# Side-chain swaps in a minibinder against a peptidase C39-like domain

The target, from a peptidase C39-like domain-containing protein: MSFNYSTALWPHSDDAFFRDLDISPKLQYGPHCVAACLSMLTGEPQRSYIDVVNTQDPLAWSDELKKHGKKLAYCPADVRRLEFYMPELVDYDDLFLLCYYTPTDPHRILEDPDEHGWVCGSHVVILHRDRIYDPAKGEAVKADIHRCTTKHTKRVFRIVPANHERGI

The starting 66-residue minibinder: QRERIPIDSPKFATPEEAKEYVRFVILMDQIERNPGGASEEMIAEFARLYEKLKPIIVKFNDQFLQ

Modelled complex:
Amino acid sequence: MSFNYSTALWPHSDDAFFRDLDISPKLQYGPHCVAACLSMLTGEPQRSYIDVVNTQDPLAWSDELKKHGKKLAYCPADVRRLEFYMPELVDYDDLFLLCYYTPTDPHRILEDPDEHGWVCGSHVVILHRDRIYDPAKGEAVKADIHRCTTKHTKRVFRIVPANHERGI
Amino acid sequence: QRERIPIDSPKFATPEEAKEYVRFVILMDQIERNPGGASEEMIAEFARLYEKLKPIIVKFNDQFLQ
Repeated sequence: MSFNYSTALWPHSDDAFFRDLDISPKLQYGPHCVAACLSMLTGEPQRSYIDVVNTQDPLAWSDELKKHGKKLAYCPADVRRLEFYMPELVDYDDLFLLCYYTPTDPHRILEDPDEHGWVCGSHVVILHRDRIYDPAKGEAVKADIHRCTTKHTKRVFRIVPANHERGI
Repeated sequence: QRERIPIDSPKFATPEEAKEYVRFVILMDQIERNPGGASEEMIAEFARLYEKLKPIIVKFNDQFLQ
């Protein structure tokens, strides 16, 4: 018998919200993965978000999604490899934003900005059902073979309807 | 209303490829703004540029993932 103090990434009893969403892959053209992911989720051009949305502020990402009937809901993930979360995430059969640290070497991960404001490299992808839409490649691939599986989790957000209330 | 071309771009081997990249970004933005209104000629040109430039753009994007 194993004992775990962590909760599930989504501890509420909800059905899938966006199982049937149609997402067209988009290719980012610069260091603008957040803009490309927002574009895939909203249908707005990537250039509407490039240098407009603060890439260090997920509340700003959520505010843009709210204009299109969606929002971000934080999942309680820690800094472990995404492969440990992926089976649970795929099982929800829904829609997530996955943020991960780009260094493979865990000694190079910097969770907070350093004294000069430098932040550790990170990337964001969309998980929809069992596919990852990676704006760096402009492709959708099976989640279990995407390179993020060996990378360390920064943040996990479920995408939910803008009027969604967690829990009861 | 007028949008700027992105400042960050790949290093291209020729001025011709750089012009094609600018054209590609413009076409992508135009199609994204009005996907149902894109002409067959625009879509064909975008598809050609996408296929040609994608390996270069993906390699450029990878520098942000190191």

The site centers on target loop K26–H32, flanked by target P45–R47 and A136–E139. Binder helix 1 meets target K26, Y29 and P45–R47, while helix 2 lies against the central loop and reaches target A136, K137, E139 and R147.

All structures and effects on binding are computed, and none has been tested experimentally. Each mutant is built from and compared with the reference, the best design so far. Swaps are always in the binder.

## The N-terminal loop and the contacts at target P45 and L27

K11D reverses the charge of a binder loop residue that has no stable contact with the target. The swap is predicted to weaken binding greatly, and the mutant cannot be placed reliably on the target. Direct contacts do not explain the loss.

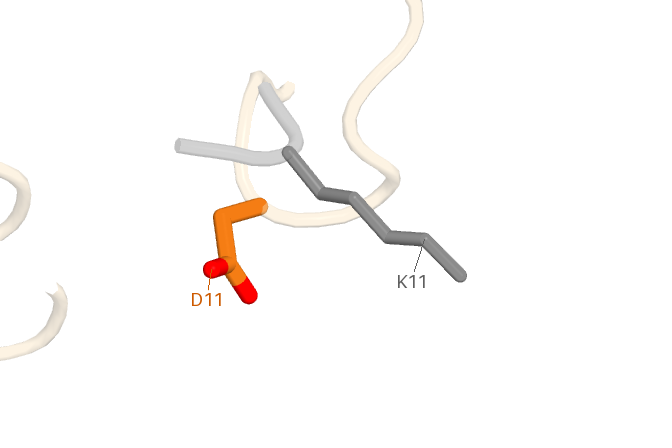
K11D is overlaid on the reference pose, with the old side chain gray and the new one orange; target residues, blue in other close-ups, are too distant to appear. Here and below, any dashes link polar atoms that lie close in one sampled model; only those that persist from model to model count as bonds in the text.

R33M replaces a helix 1 arginine that rests against target P45. This mutant is a far poorer predicted binder, with no well-defined bound position. Methionine keeps a long nonpolar chain, so the charged tip of arginine may matter, although it has no salt-bridge partner on the target.

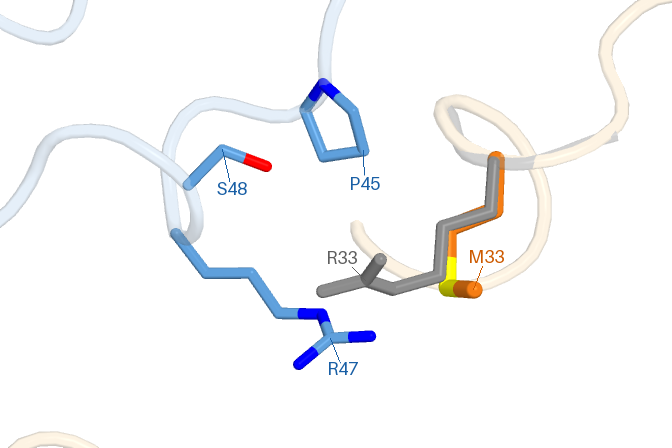
R33M is shown with target P45, R47 and S48.

Y50Q/K54Q changes two helix 2 residues that contact target L27. Binder K54 also forms a salt bridge with target E139 and a hydrogen bond to the backbone of target K137. The pair is predicted to be highly damaging, and no convincing complex emerges. Reduced cover for the leucine and loss of the charge pair are both plausible causes, but cannot be separated here.

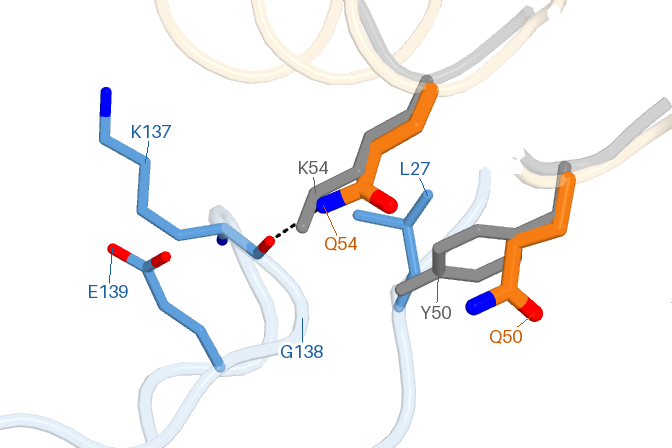
Y50Q/K54Q is shown with target L27, K137, G138 and E139.

## Helix 1 around target Y29

R2L/M28Y alters a binder loop arginine with no lasting target contact and a helix 1 methionine that lies against target Y29. Together the swaps are predicted to strengthen binding, and the mutant becomes the reference. Binder Y28 keeps the contact with target Y29, touches target L27 and hydrogen-bonds to its backbone, while L2 has no partner. Elsewhere, binder L65 reaches target R147 and binder Y21 eases away from target Y29. The new hydrogen bond may help, though this mutant isolates neither swap.

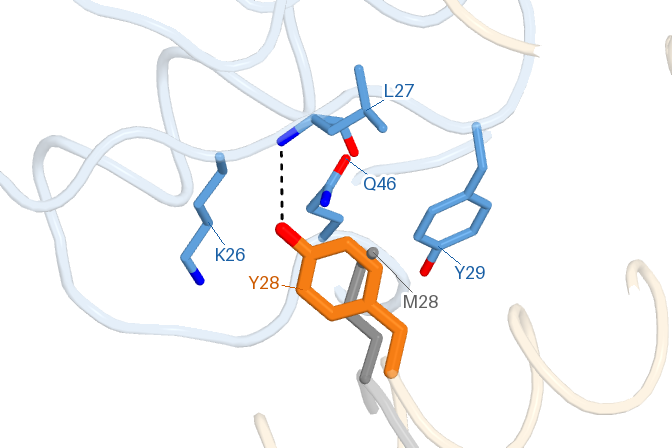
M28Y is shown with target K26, L27, Y29 and Q46.

V25L enlarges another helix 1 residue that touches target Y29. The result is a better predicted binder and is carried forward. Binder L25 keeps that contact, and helix 2 engages more of the central loop: I57 meets target Y29, F60 meets target G30, and N61 hydrogen-bonds to the G30 backbone. Packing is lost between binder K54 and target E139, and between binder L65 and target R147. Leucine probably fills the space beside the tyrosine ring better than valine.

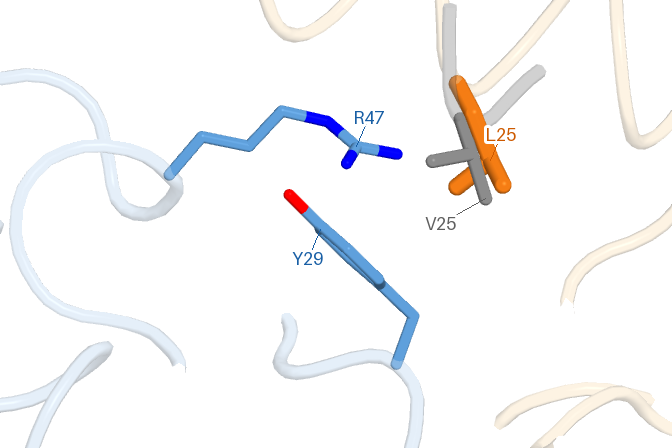
V25L is shown with target Y29 and R47.

Y28M restores methionine where tyrosine contacts target Y29 and bonds to the backbone of target L27. Binding is predicted to weaken sharply. Methionine retains the packing but cannot donate the hydrogen bond. Because binder L2 and L25 remain, this comparison supports a contribution from Y28 itself.

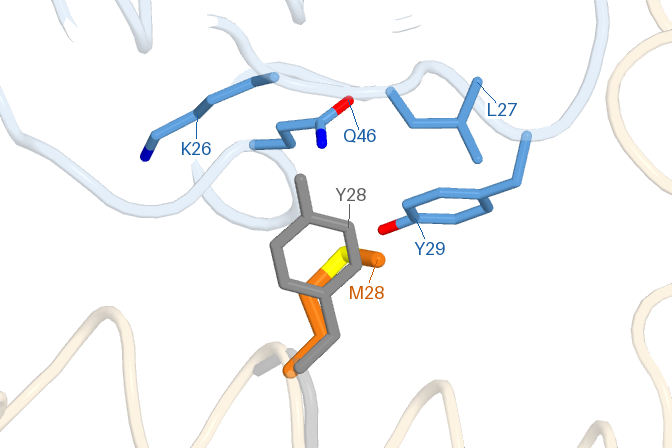
Y28M is shown with target K26, L27, Y29 and Q46.

Y28E places an acid at the same position, beside target L27 and Y29. It is predicted to be very damaging. Glutamate touches and hydrogen-bonds to target Y29, and the binder L25 backbone gains a bond to target R47. However, the bond to target L27 disappears, as does the one from binder E32 to target Q46. Both replacements suggest that position 28 benefits from a ring carrying a donor that reaches the target backbone.

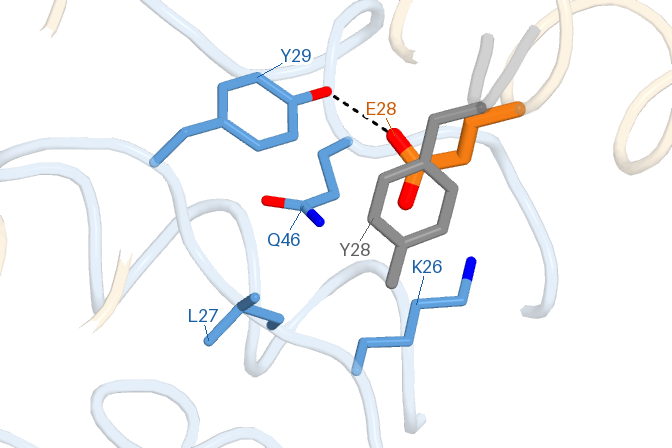
Y28E is shown with target K26, L27, Y29 and Q46.

## Polar contacts around the central loop

K54E/I57M reverses the charge paired with target E139 and replaces an isoleucine lying against target L27 and Y29. The mutant is a much poorer predicted binder and lacks a dependable bound arrangement. Repulsion between the glutamates is a likely factor, although flexible methionine may also fit less well.

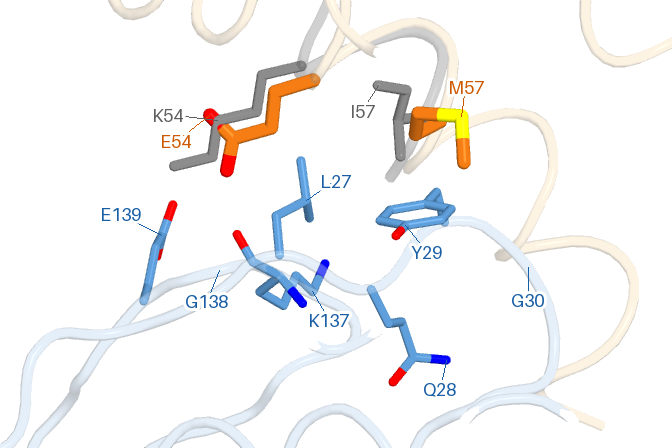
K54E/I57M is overlaid on the reference pose near target L27–G30 and K137–E139.

N61Q lengthens a helix 2 asparagine that nestles against target Q28 and A136 and hydrogen-bonds to the backbones of target Q28, G30 and A136. A large loss of binding is predicted, with no trustworthy placement of the binder. Since the amide is conserved, the extra methylene probably moves it out of register with these backbone groups.

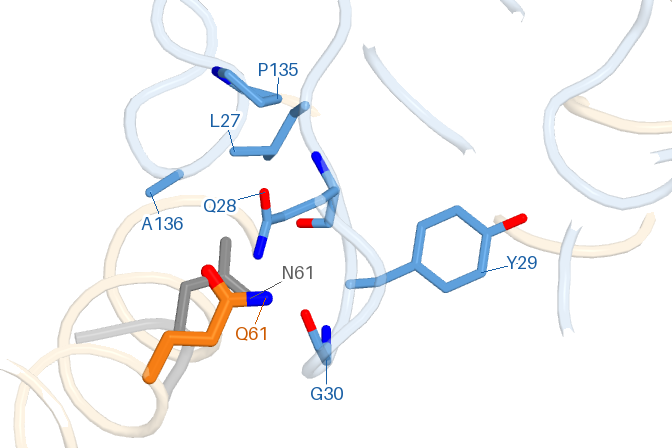
N61Q is overlaid on the reference pose near target L27–G30, P135 and A136.

E32D shortens a helix 1 acid that pairs with target K26, touches target P45 and hydrogen-bonds to the backbone of target Q46. The swap is predicted to weaken binding substantially. Aspartate preserves the salt bridge and packing but loses the backbone bond, and binder D62 loses its salt bridge to target K137. Reach therefore appears to matter even when charge is retained.

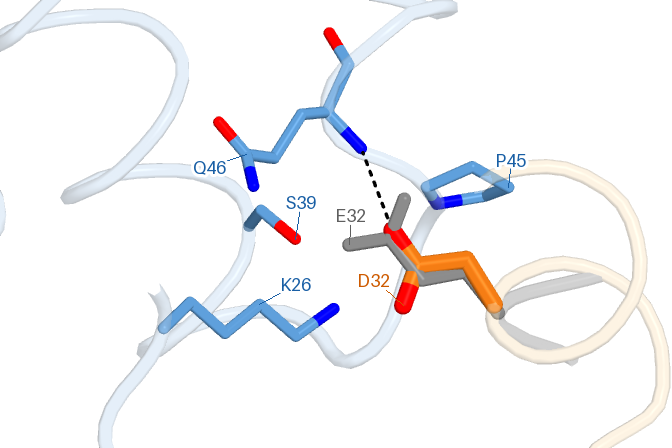
E32D is shown with target K26, S39, P45 and Q46.

## Target R47, R147 and the central loop

I26N puts an amide at a helix 1 position with no persistent target contact. It is predicted to be advantageous, and this mutant becomes the reference. Binder N26 hydrogen-bonds to target R47, which also gains a bond to the binder L25 backbone and a contact with binder L2. The amide oxygen may hold the arginine where these neighbors can engage it.

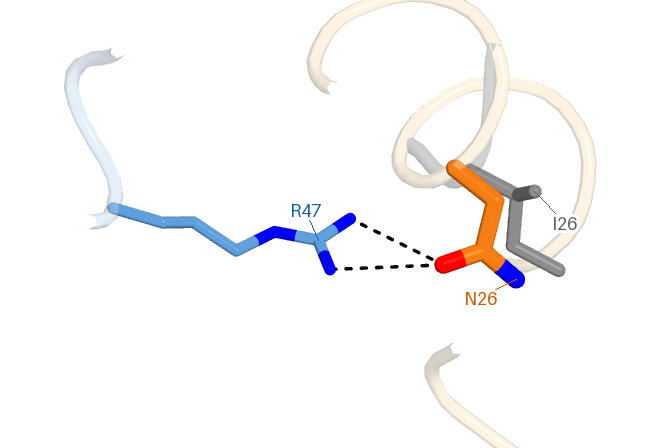
I26N is shown with target R47.

Y21F/F46Y removes a hydroxyl from a helix 1 residue that only grazes target Y29, and adds one to a helix 2 residue without a regular target partner. The mutant is a poorer predicted binder. Neither position changes its target contacts, while binder Y28 gains a hydrogen bond to target Q46 and binder L65 leaves target T102. These indirect changes offer no clear explanation.

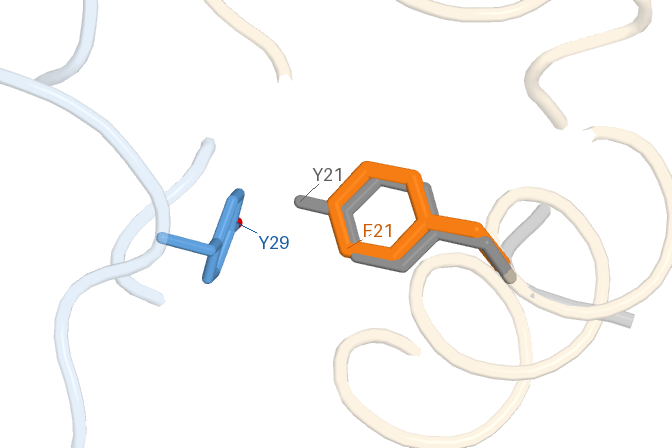
Y21F is shown with target Y29.

D62N neutralizes a helix 2 aspartate that forms a salt bridge with target R147. The swap is predicted to be tolerated, with essentially no change, and the reference keeps D62. Asparagine hydrogen-bonds to the same arginine, and binder D8 gains a bond to target H32. A neutral acceptor seems sufficient here.

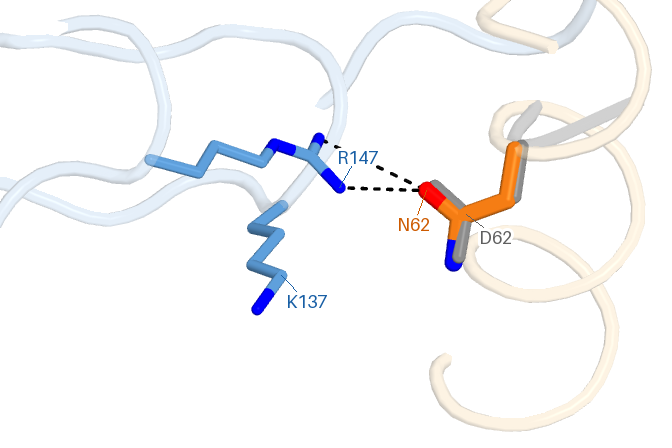
D62N is shown with target K137 and R147.

Y28W/N61F enlarges two binder residues that bond to the target backbone, Y28 at target L27 and N61 at target Q28, G30 and A136. The combination is predicted to be severely damaging and leaves the bound position uncertain. Phenylalanine cannot replace the amide's hydrogen bonds, and tryptophan places its donor differently from tyrosine, so either could be responsible.

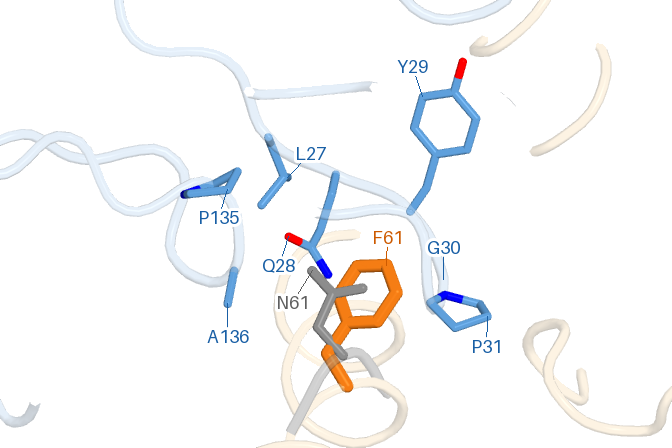
N61F is overlaid on the reference pose near target L27–P31, P135 and A136.

N26Y exchanges the amide bonded to target R47 for an aromatic ring. This is predicted to weaken binding. Tyrosine finds no stable partner, the binder L25 backbone releases target R47, and binder I57 and F60 lose contact with target Y29 and G30, respectively. Of the three residues tried here, only asparagine seems to position an acceptor suitably for the arginine.

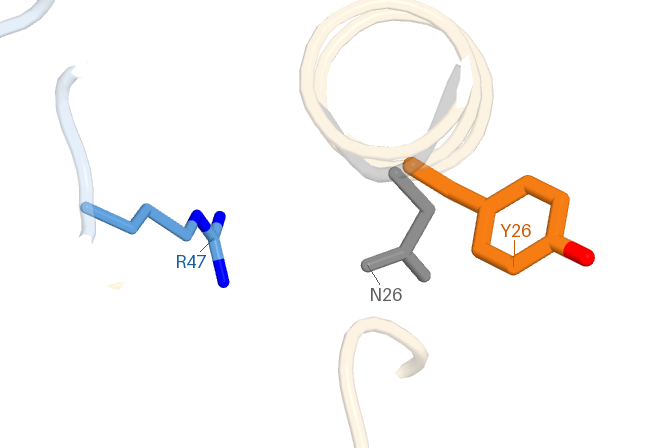
N26Y is shown with target R47.

L25Q introduces a polar side chain where leucine lies against target Y29 and bonds through its backbone to target R47. The mutant is a far poorer predicted binder. Glutamine still touches target Y29, but the binder shifts and the backbone bond is lost. Binder L2, D8 and I57 part from target R47, P31 and Y29, respectively, while binder Y21 moves onto target Y29. Taken with V25L, this suggests that both size and nonpolar character matter.

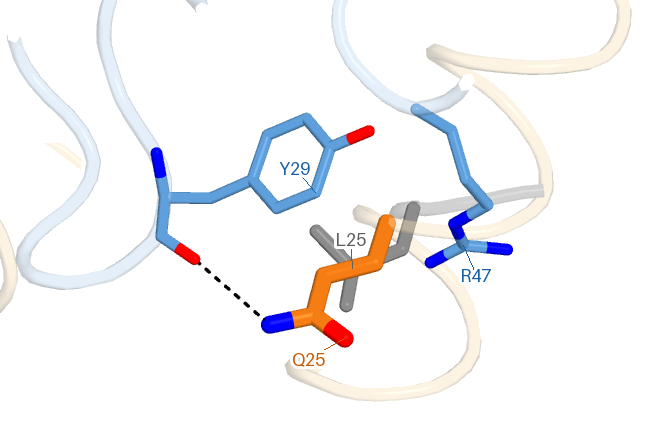
L25Q is shown with target Y29 and R47.

## The interface as a whole

The best design carries R2L/V25L/I26N/M28Y and is a far better predicted binder than the start, with a confidently modeled interface.

Its sequence: QLERIPIDSPKFATPEEAKEYVRFLNLYDQIERNPGGASEEMIAEFARLYEKLKPIIVKFNDQFLQ

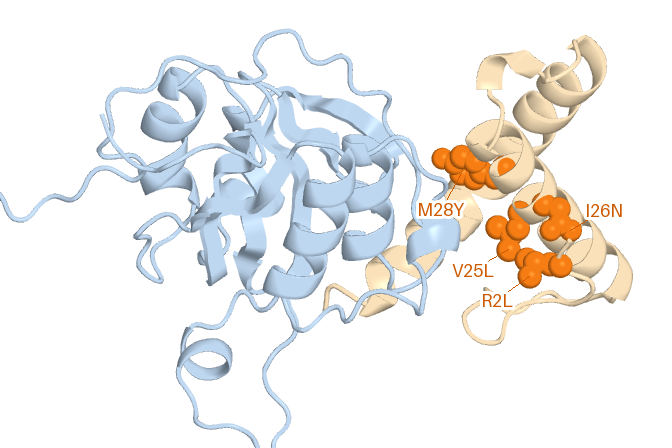
The final complex shows the target in pale blue and the binder in pale orange, with side chains that differ from the start as orange spheres.

The predictions favor a binder that covers target L27 and Y29 with nonpolar surface and hydrogen-bonds to the nearby backbone. On binder helix 1, that means leucine at 25 against target Y29, asparagine at 26 for target R47, tyrosine at 28 for the target L27 backbone, and glutamate at 32 to reach both target K26 and Q46. On helix 2, they favor asparagine at 61, linking the central loop to target A136, while position 62 accepts aspartate or asparagine opposite target R147. Binder Y50, K54 and I57 are sensible to retain around target L27 and E139, although they were changed only in pairs.

The predictions disfavor glutamine at binder position 25, tyrosine at 26, and methionine or glutamate at 28. They also disfavor K11D and R33M, for less evident reasons. Where a side chain bonds to the target backbone, its length deserves particular care: E32D and N61Q each differ by one methylene, and both are predicted to weaken binding greatly.